# Designing a minibinder for the ATP synthase epsilon chain

The target is the ATP synthase epsilon chain from Ponticaulis.

Target sequence: MSDAKLNFSLVSPARELFSGQVDHVIAPGSEGEFGVLPNHAPFMSTLRSGRVRIIDGNEVHRYFVHGGFADVTPEGLTILAEEAIRLEDLNEEGIREAITKAEIARSQAGDDKVAQFKAEGDIQRLKAQLEALSEAHH

Starting binder sequence: PLPPPEDPSLIDYEALARATQLAVRRIFENHPNTFPDFEEELRRYMENYKDWPPEVREFIRRVFKVVWRVYYKRRLRR

In silico complex, binder last:
Amino acid sequence: MSDAKLNFSLVSPARELFSGQVDHVIAPGSEGEFGVLPNHAPFMSTLRSGRVRIIDGNEVHRYFVHGGFADVTPEGLTILAEEAIRLEDLNEEGIREAITKAEIARSQAGDDKVAQFKAEGDIQRLKAQLEALSEAHH
Amino acid sequence: PLPPPEDPSLIDYEALARATQLAVRRIFENHPNTFPDFEEELRRYMENYKDWPPEVREFIRRVFKVVWRVYYKRRLRR
Repeated sequence: MSDAKLNFSLVSPARELFSGQVDHVIAPGSEGEFGVLPNHAPFMSTLRSGRVRIIDGNEVHRYFVHGGFADVTPEGLTILAEEAIRLEDLNEEGIREAITKAEIARSQAGDDKVAQFKAEGDIQRLKAQLEALSEAHH
Repeated sequence: PLPPPEDPSLIDYEALARATQLAVRRIFENHPNTFPDFEEELRRYMENYKDWPPEVREFIRRVFKVVWRVYYKRRLRR
């Protein structure tokens, strides 16, 4: 009986965060979550900020990704992300404090468009982290 | 070679990382039956960014190396 597996790698510029053969990966596409199974048709997609679930038997590994890009080839799936962190390593209280700080920075930016853009990006990324944590409890 | 943005704070690291990943994939696709040379291909790719700030070029090199290892390992298992 054939048990096809998906070669999967989750990497950031700093390091490889996950590598292995798995059953299934669910990633946050721009139009909703999508799943990748072994022998999936080739495609490429940017990812919205959110959770990536890696399913291997009874194990589920969960990461928050930001700035992600998925590339599926016959050889497997690679996700390259600017930021990737295990969901269990996120601290809700710390995220909420960071949001408050970023909101203050936004309000203090005035006409500084670079500072406004950075603060708004930080807020959106941090709120996505909270959303991903909320989804993990359900 | 690609010119860097005049304002360094506008450098789009996500786009750089994506372009680098796709470049590495293309390199391996263009060498289906052999192992491409890492140092030669990295040198060639980095010519596109010769005028970019050193910290950005180092970022691109890091992405190239990490992604190269992914495709290299997969080639070994074929």

All structures here are computer models, and every effect on binding is predicted from them rather than measured.

## Helix 1 and helix 3 against the target's strands

Round 1 evaluates three binder edits together: glutamine 21 to histidine, lysine 73 to asparagine and arginine 74 to asparagine. The result is predicted to bind far more loosely than the starting design, which remains the current lead.

In that design, Gln21 on helix 1 rests against the target's Phe69 and Leu80. On helix 3, Lys73 forms a salt bridge with target Glu16, while Arg74 lies along target Glu75 and Gly76 and hydrogen-bonds to Thr78 and the backbone of Leu77. The variant cannot be placed reliably on the target. Short, neutral asparagines would struggle to replace those long, charged side chains, but no single edit can be blamed.

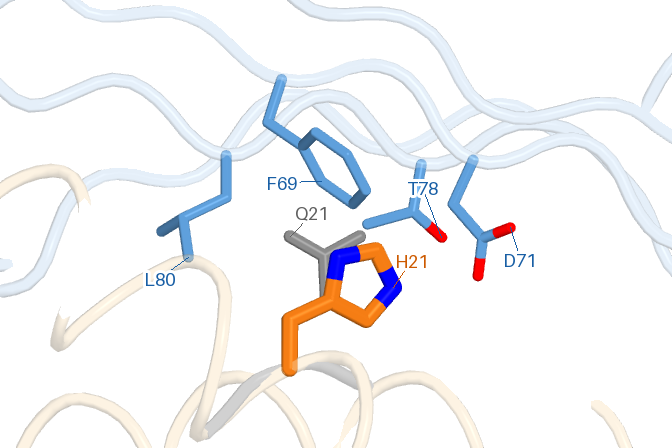
Glutamine 21 to histidine, overlaid on the earlier pose near target Phe69, Asp71, Thr78 and Leu80, with the old side chain gray, the new one orange and target residues blue. Only one of the repeated predictions is pictured each time, with dashes for its possible hydrogen bonds; the text counts only contacts that most of the models share.

Round 2 changes arginine 18 to methionine, phenylalanine 59 to tyrosine and tyrosine 71 to phenylalanine. Benchmarked against the current lead, this variant ranks higher for predicted binding, and all three edits are carried forward.

On helix 1, Arg18 touches target Thr46 and Phe69. Met18 keeps only Phe69, an aromatic ring well suited to an uncharged, oily neighbor. On helix 3, Tyr59 preserves the old contact with target Pro13, and its added hydroxyl allows a hydrogen bond to target Glu82. Phe71, lacking a hydroxyl, gives up the hydrogen bond to target Asp71. Elsewhere, binder Arg74 gains a backbone hydrogen bond to target Asn7, and binder Glu14 no longer sits close to the like charge of Glu82. The credit belongs to the set as a whole.

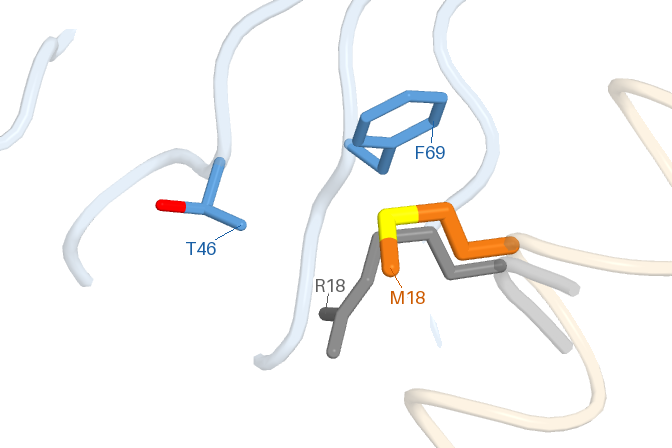
Arginine 18 to methionine, shown with target Thr46 and Phe69.

## The end of helix 3 and the binder's tail

Round 3 tests arginine 78 to isoleucine, which greatly hurts predicted binding and is dropped. Arg78, in the loop that ends the binder, forms a salt bridge with target Glu75. Ile78 makes no lasting contact. A hydrocarbon side chain has nothing to offer a carboxylate, so the lost charge pair is the likely cause.

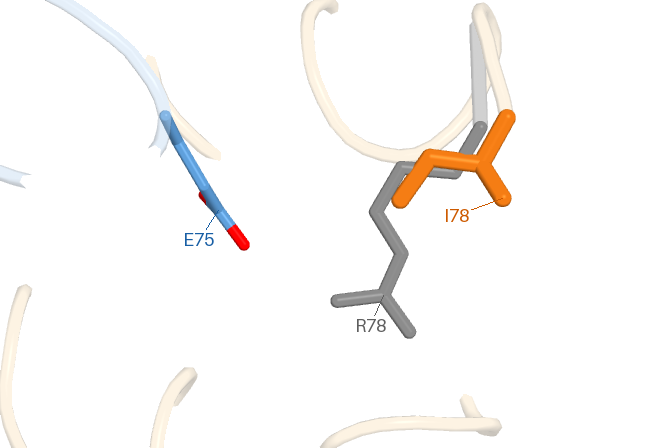
Arginine 78 to isoleucine, shown with target Glu75.

In round 4, arginine 74 to histidine is a large step backward from the current lead in predicted binding. Arg74 touches target Asn7, Glu75 and Gly76, and hydrogen-bonds to Thr78 and the backbones of Asn7 and Leu77. With histidine, the model finds no dependable arrangement of the complex. Histidine can form hydrogen bonds, but it is shorter and usually neutral, and probably cannot span these partners. Arg74 stays.

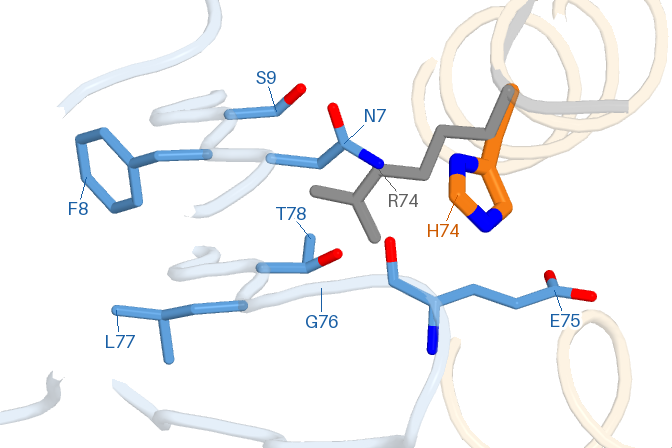
Arginine 74 to histidine, overlaid on the earlier pose near target Asn7, Glu75, Gly76, Leu77 and Thr78.

Round 5 changes arginine 74 to phenylalanine, and modelled binding moves sharply downward. Again the binder's placement is uncertain, and the edit is discarded. Phenylalanine supplies bulk, but its ring cannot donate hydrogen bonds. Both substitutions suggest that this site needs the reach and the multiple donors of arginine's guanidinium group.

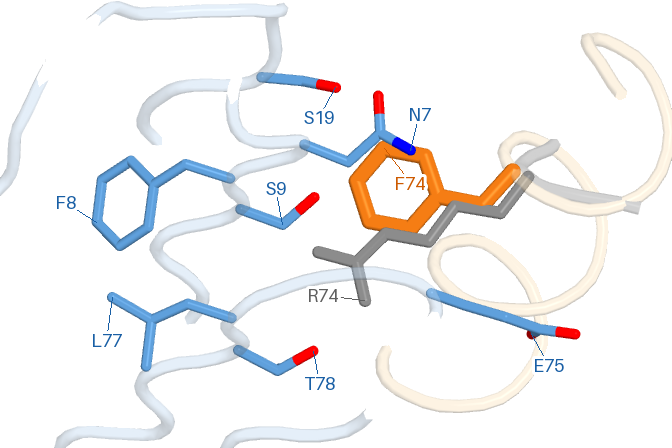
Arginine 74 to phenylalanine, overlaid on the earlier pose near target Asn7, Glu75, Leu77 and Thr78.

## Along helix 1

Round 6 changes arginine 26 to glutamate. With this edit in place, the target is predicted to be engaged far better, and the variant becomes the current lead.

Neither residue at this helix 1 position makes steady contact with the target, so direct contacts do not explain the gain. The neighboring contacts do shift: binder Met18 adds target Met44 and Thr46, Gln21 trades Leu80 for Met44, and Leu22 loses Phe69. The charge reversal may change how the helix settles, though that is only an inference.

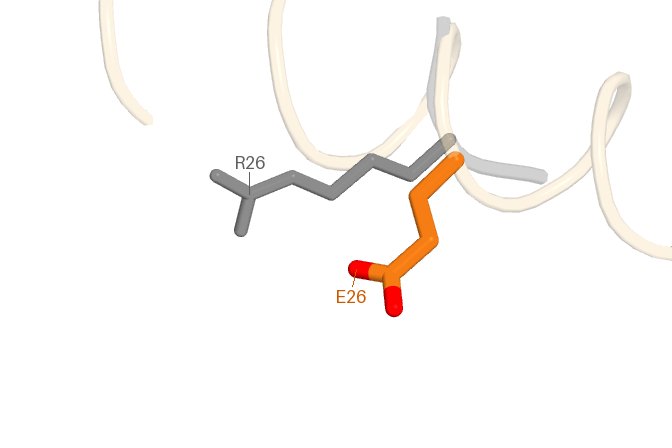
Arginine 26 to glutamate, with no target residue near enough to be drawn.

Round 7 combines glutamate 14 to arginine, arginine 25 to valine and arginine 74 to lysine. The resulting binder is expected to hold the target far more loosely than the current lead, and none of the edits is kept.

In the lead, Glu14 touches target Thr46, and Arg25 forms a salt bridge with target Asp71 while resting against Thr73. Arg74 still hydrogen-bonds to target Leu77 and Thr78. The variant has no trustworthy modelled position. Valine cannot form a salt bridge, and lysine keeps arginine's charge without its broad array of donors. Either could matter, as could the charge reversal at position 14.

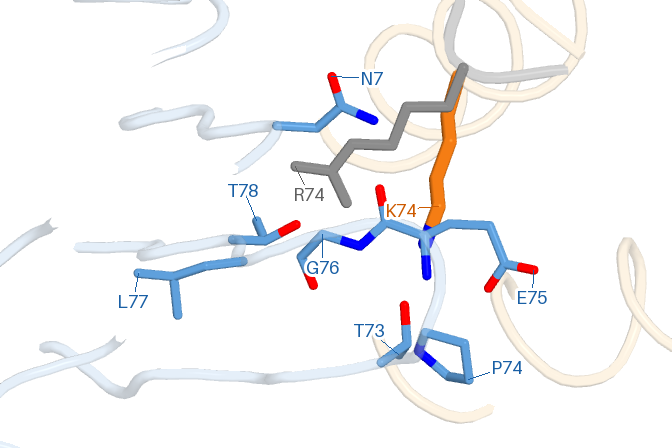
Arginine 74 to lysine, overlaid on the earlier pose near target Glu75, Gly76, Leu77 and Thr78.

## The nonpolar middle of the interface

In round 8, the valine 63 to threonine variant ranks far below the current lead for predicted binding and is set aside. Val63, on helix 3, sits against target Pro13, whereas Thr63 touches Leu80 instead. Helix 1 shifts too: binder Met18 and Gln21 lose target Met44, and Met18 also loses Thr46, while Glu14, Gln21 and Leu22 pick up Gly67, Leu80 and Phe69, respectively. Threonine has nearly the shape of valine, with a hydroxyl replacing a methyl group. The likely cost is placing that polar group among nonpolar neighbors.

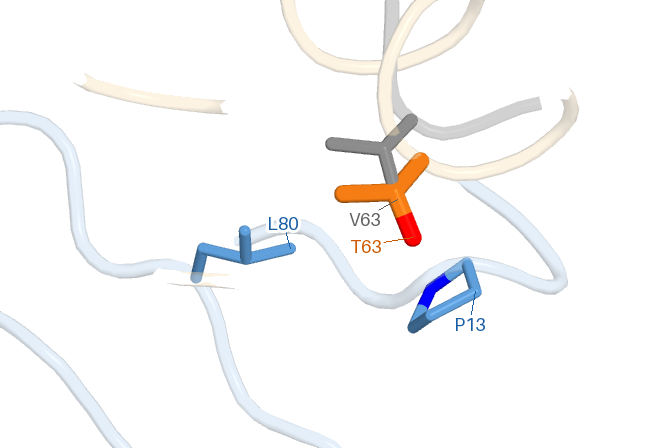
Valine 63 to threonine, shown with target Pro13 and Leu80.

Round 9 evaluates leucine 22 to serine, valine 63 to alanine and valine 70 to isoleucine, which together badly hurt predicted binding. The lead is unchanged.

The original residues touch target Met44, Pro13 and Ser9, respectively, and the variant cannot be docked with any certainty. Serine and alanine remove nonpolar surface from both helices, while isoleucine adds bulk beside a target strand. Poorer packing is plausible, but the effects cannot be separated.

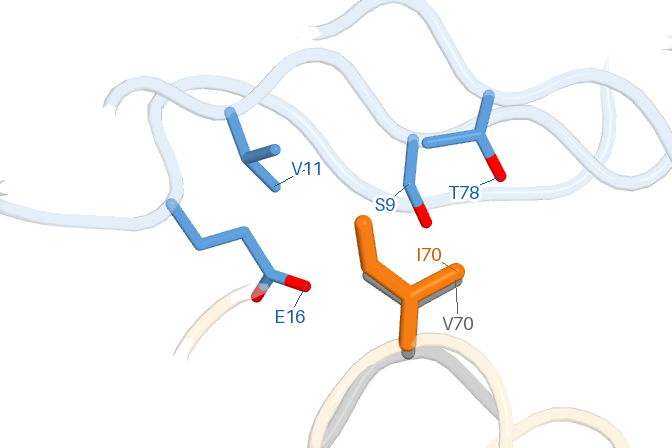
Valine 70 to isoleucine, overlaid on the earlier pose near target Ser9, Val11, Glu16 and Thr78.

In round 10, valine 63 to tyrosine is a major setback for predicted binding and is not retained. Where valine fits against target Pro13, the much larger tyrosine leaves the complex without a reliable model. Considered alongside threonine, this suggests that position 63 needs a side chain that is both compact and nonpolar.

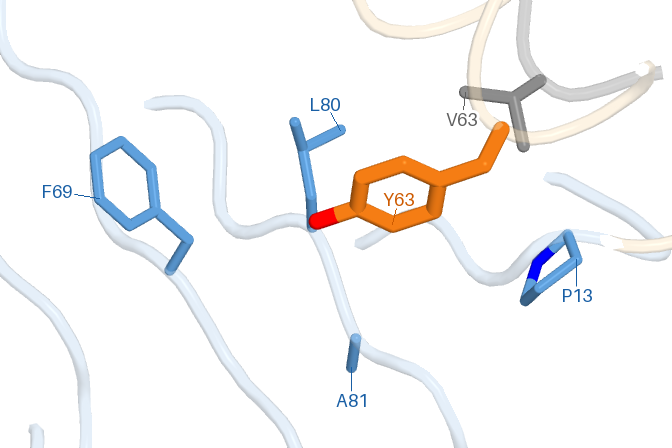
Valine 63 to tyrosine, shown with target Pro13, Phe69, Leu80 and Ala81.

Round 11 changes valine 66 to tyrosine, and computed binding falls steeply, so valine stays. Val66, about one helical turn beyond Val63, contacts target Val11 and Arg15. No convincing binding geometry emerges with tyrosine. Helix 3 probably runs too close to the target here to accommodate an aromatic ring.

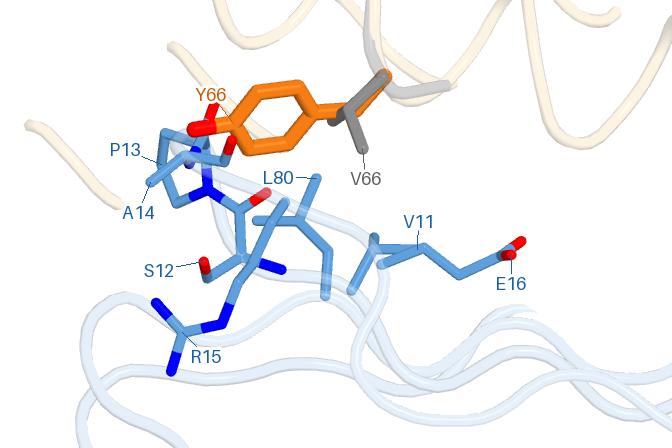
Valine 66 to tyrosine, overlaid on the earlier pose near target Val11, Pro13 and Arg15.

Round 12 changes methionine 18 to isoleucine. The target is then predicted to be engaged far worse than by the current lead, which keeps its methionine. Met18 reaches target Met44, Thr46 and Phe69, while the isoleucine variant has no well-defined placement. Both residues are hydrophobic, so shape is the likelier explanation. Methionine, like the original arginine, is long and flexible, whereas isoleucine branches right beside the backbone.

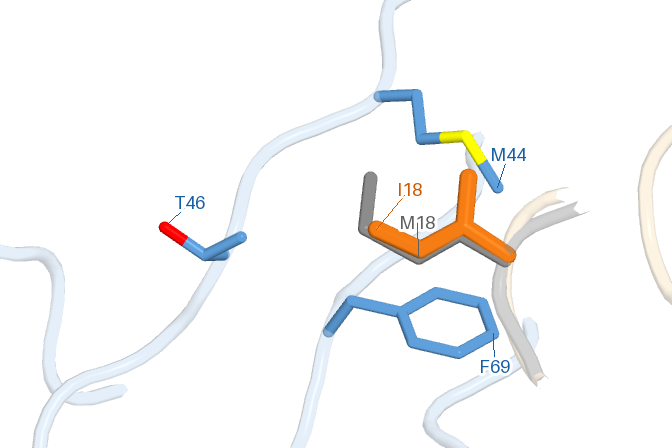
Methionine 18 to isoleucine, overlaid on the earlier pose near target Met44, Thr46 and Phe69.

Round 13 brings together alanine 17 to isoleucine, arginine 62 to tyrosine and valine 70 to asparagine. This is a far looser predicted binder than the current lead, and it is dropped.

In the lead, Ala17 only grazes target Phe69 and Leu80, Arg62 rests against Pro13, and Val70 meets Ser9. The variant's position on the target is unresolved. It adds bulk at position 17, a rigid ring at 62 and polarity at 70, and this round cannot tell which matters.

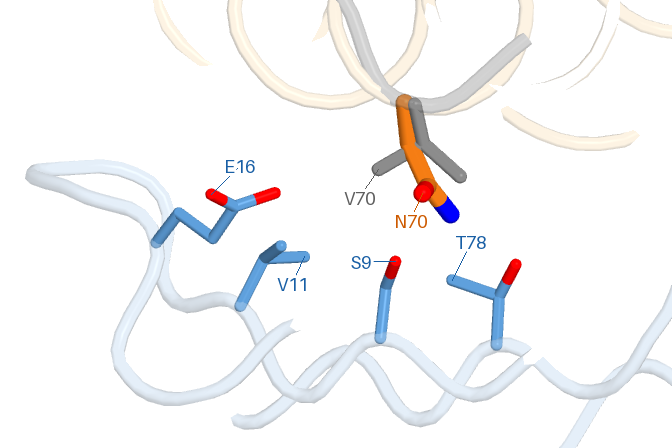
Valine 70 to asparagine, overlaid on the earlier pose near target Ser9, Val11, Glu16 and Thr78.

## Around target Glu16 and Phe69

In round 14, the lysine 73 to arginine variant ranks below the current lead for predicted binding, so lysine is kept. Arg73 preserves the salt bridge with target Glu16 and adds a hydrogen bond to Ser19. These contacts do not account for the decline, and they show that an extra hydrogen bond need not improve a prediction.

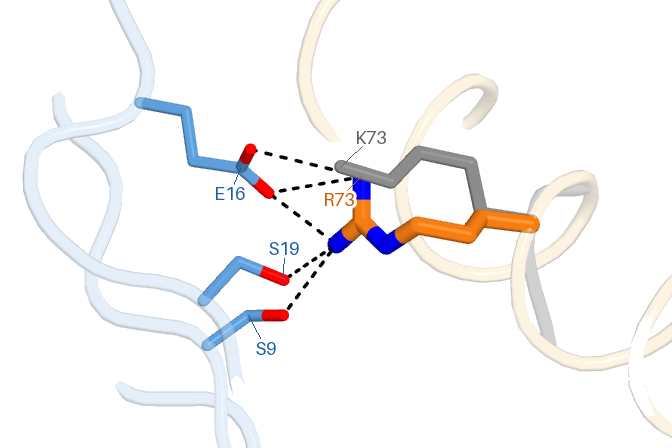
Lysine 73 to arginine, shown with target Ser9, Glu16 and Ser19.

Round 15 tests alanine 17 to isoleucine alone, which severely hurts predicted binding and is discarded. Alanine's light contact with target Phe69 and Leu80 might suggest a gap to fill, yet isoleucine yields no reliable complex. The small side chain probably lets helix 1 approach closely. This edit alone could account for the drop in round 13, so the other two edits from that round remain unjudged.

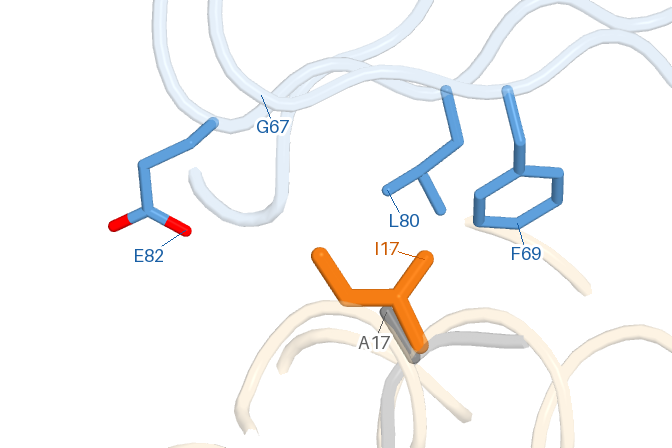
Alanine 17 to isoleucine, overlaid on the earlier pose near target Gly67, Phe69, Leu80 and Glu82.

In round 16, glutamine 21 to histidine on its own is an improvement over the current lead in predicted binding, and it is carried forward.

By now Gln21 touches target Met44, Phe69 and Asp71 and hydrogen-bonds to Asp71. His21 keeps that bond and the Phe69 contact, and exchanges Met44 for Thr78. Nearby, binder Glu14 gains target Gly67, Arg25 shifts its packing from Thr73 to Asp71, and Met18 loses Thr46. A flat ring that also donates a hydrogen bond plausibly suits a site between an aromatic and an acidic residue. The same edit appeared in round 1, which points to the asparagines as the problem there, although the surrounding sequence has since changed.

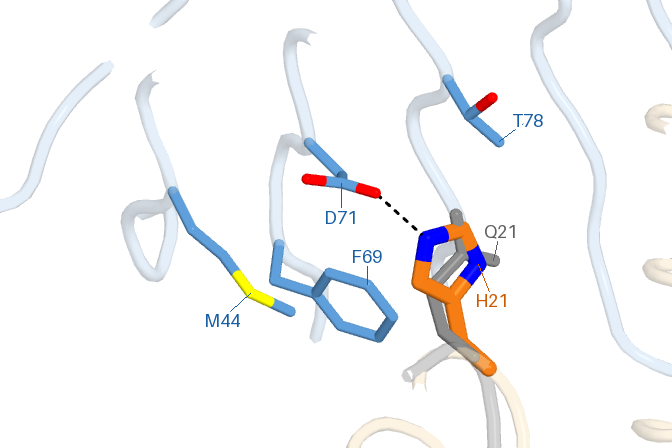
Glutamine 21 to histidine, shown with target Met44, Phe69, Asp71 and Thr78.

## The whole interface

The best design overall is the one from round 16, with Met18, His21, Glu26, Tyr59 and Phe71. Its interface is modelled with confidence, and it is predicted to bind far better than the starting design.

Final binder sequence: PLPPPEDPSLIDYEALAMATHLAVREIFENHPNTFPDFEEELRRYMENYKDWPPEVREYIRRVFKVVWRVFYKRRLRR

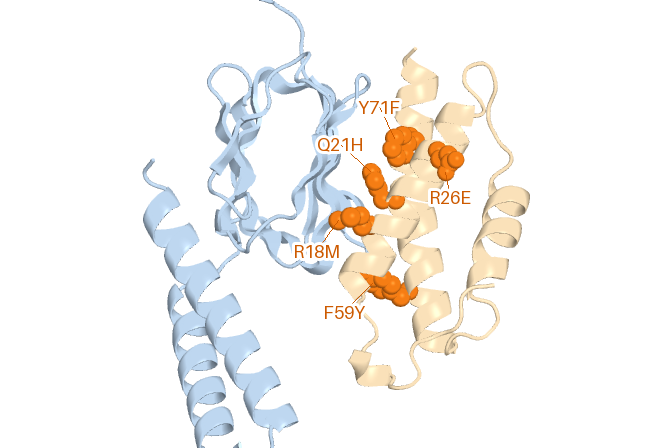
The whole final complex, with the target pale blue, the binder pale orange and the side chains that differ from the start as orange spheres.

On helix 1, the predictions favor a small alanine at 17, a flexible methionine at 18 against target Met44 and Phe69, and a histidine at 21 between Phe69 and Asp71. Binder Leu22 covers Met44 and Arg25 pairs with Asp71, though neither is tested alone. Glutamate is strongly preferred to arginine at 26, for reasons the contacts leave open.

On helix 3, they favor compact, nonpolar valines at 63 and 66, facing target Pro13 and Val11. Binder Tyr59 hydrogen-bonds to target Glu82, but its benefit is seen only as part of a set. The far end calls for particular positive residues: lysine at 73 for target Glu16, and arginine at 74 for Thr78 and the Leu77 backbone. Arginine is also favored at 78, although its salt bridge to target Glu75 is not among the final model's contacts.

The predictions argue against replacing Arg74 or Arg78, putting isoleucine at 17 or 18, crowding 63 or 66 with an aromatic ring, or making 63 polar. Even conservative swaps, such as lysine to arginine at 73, can lower predicted binding to this target.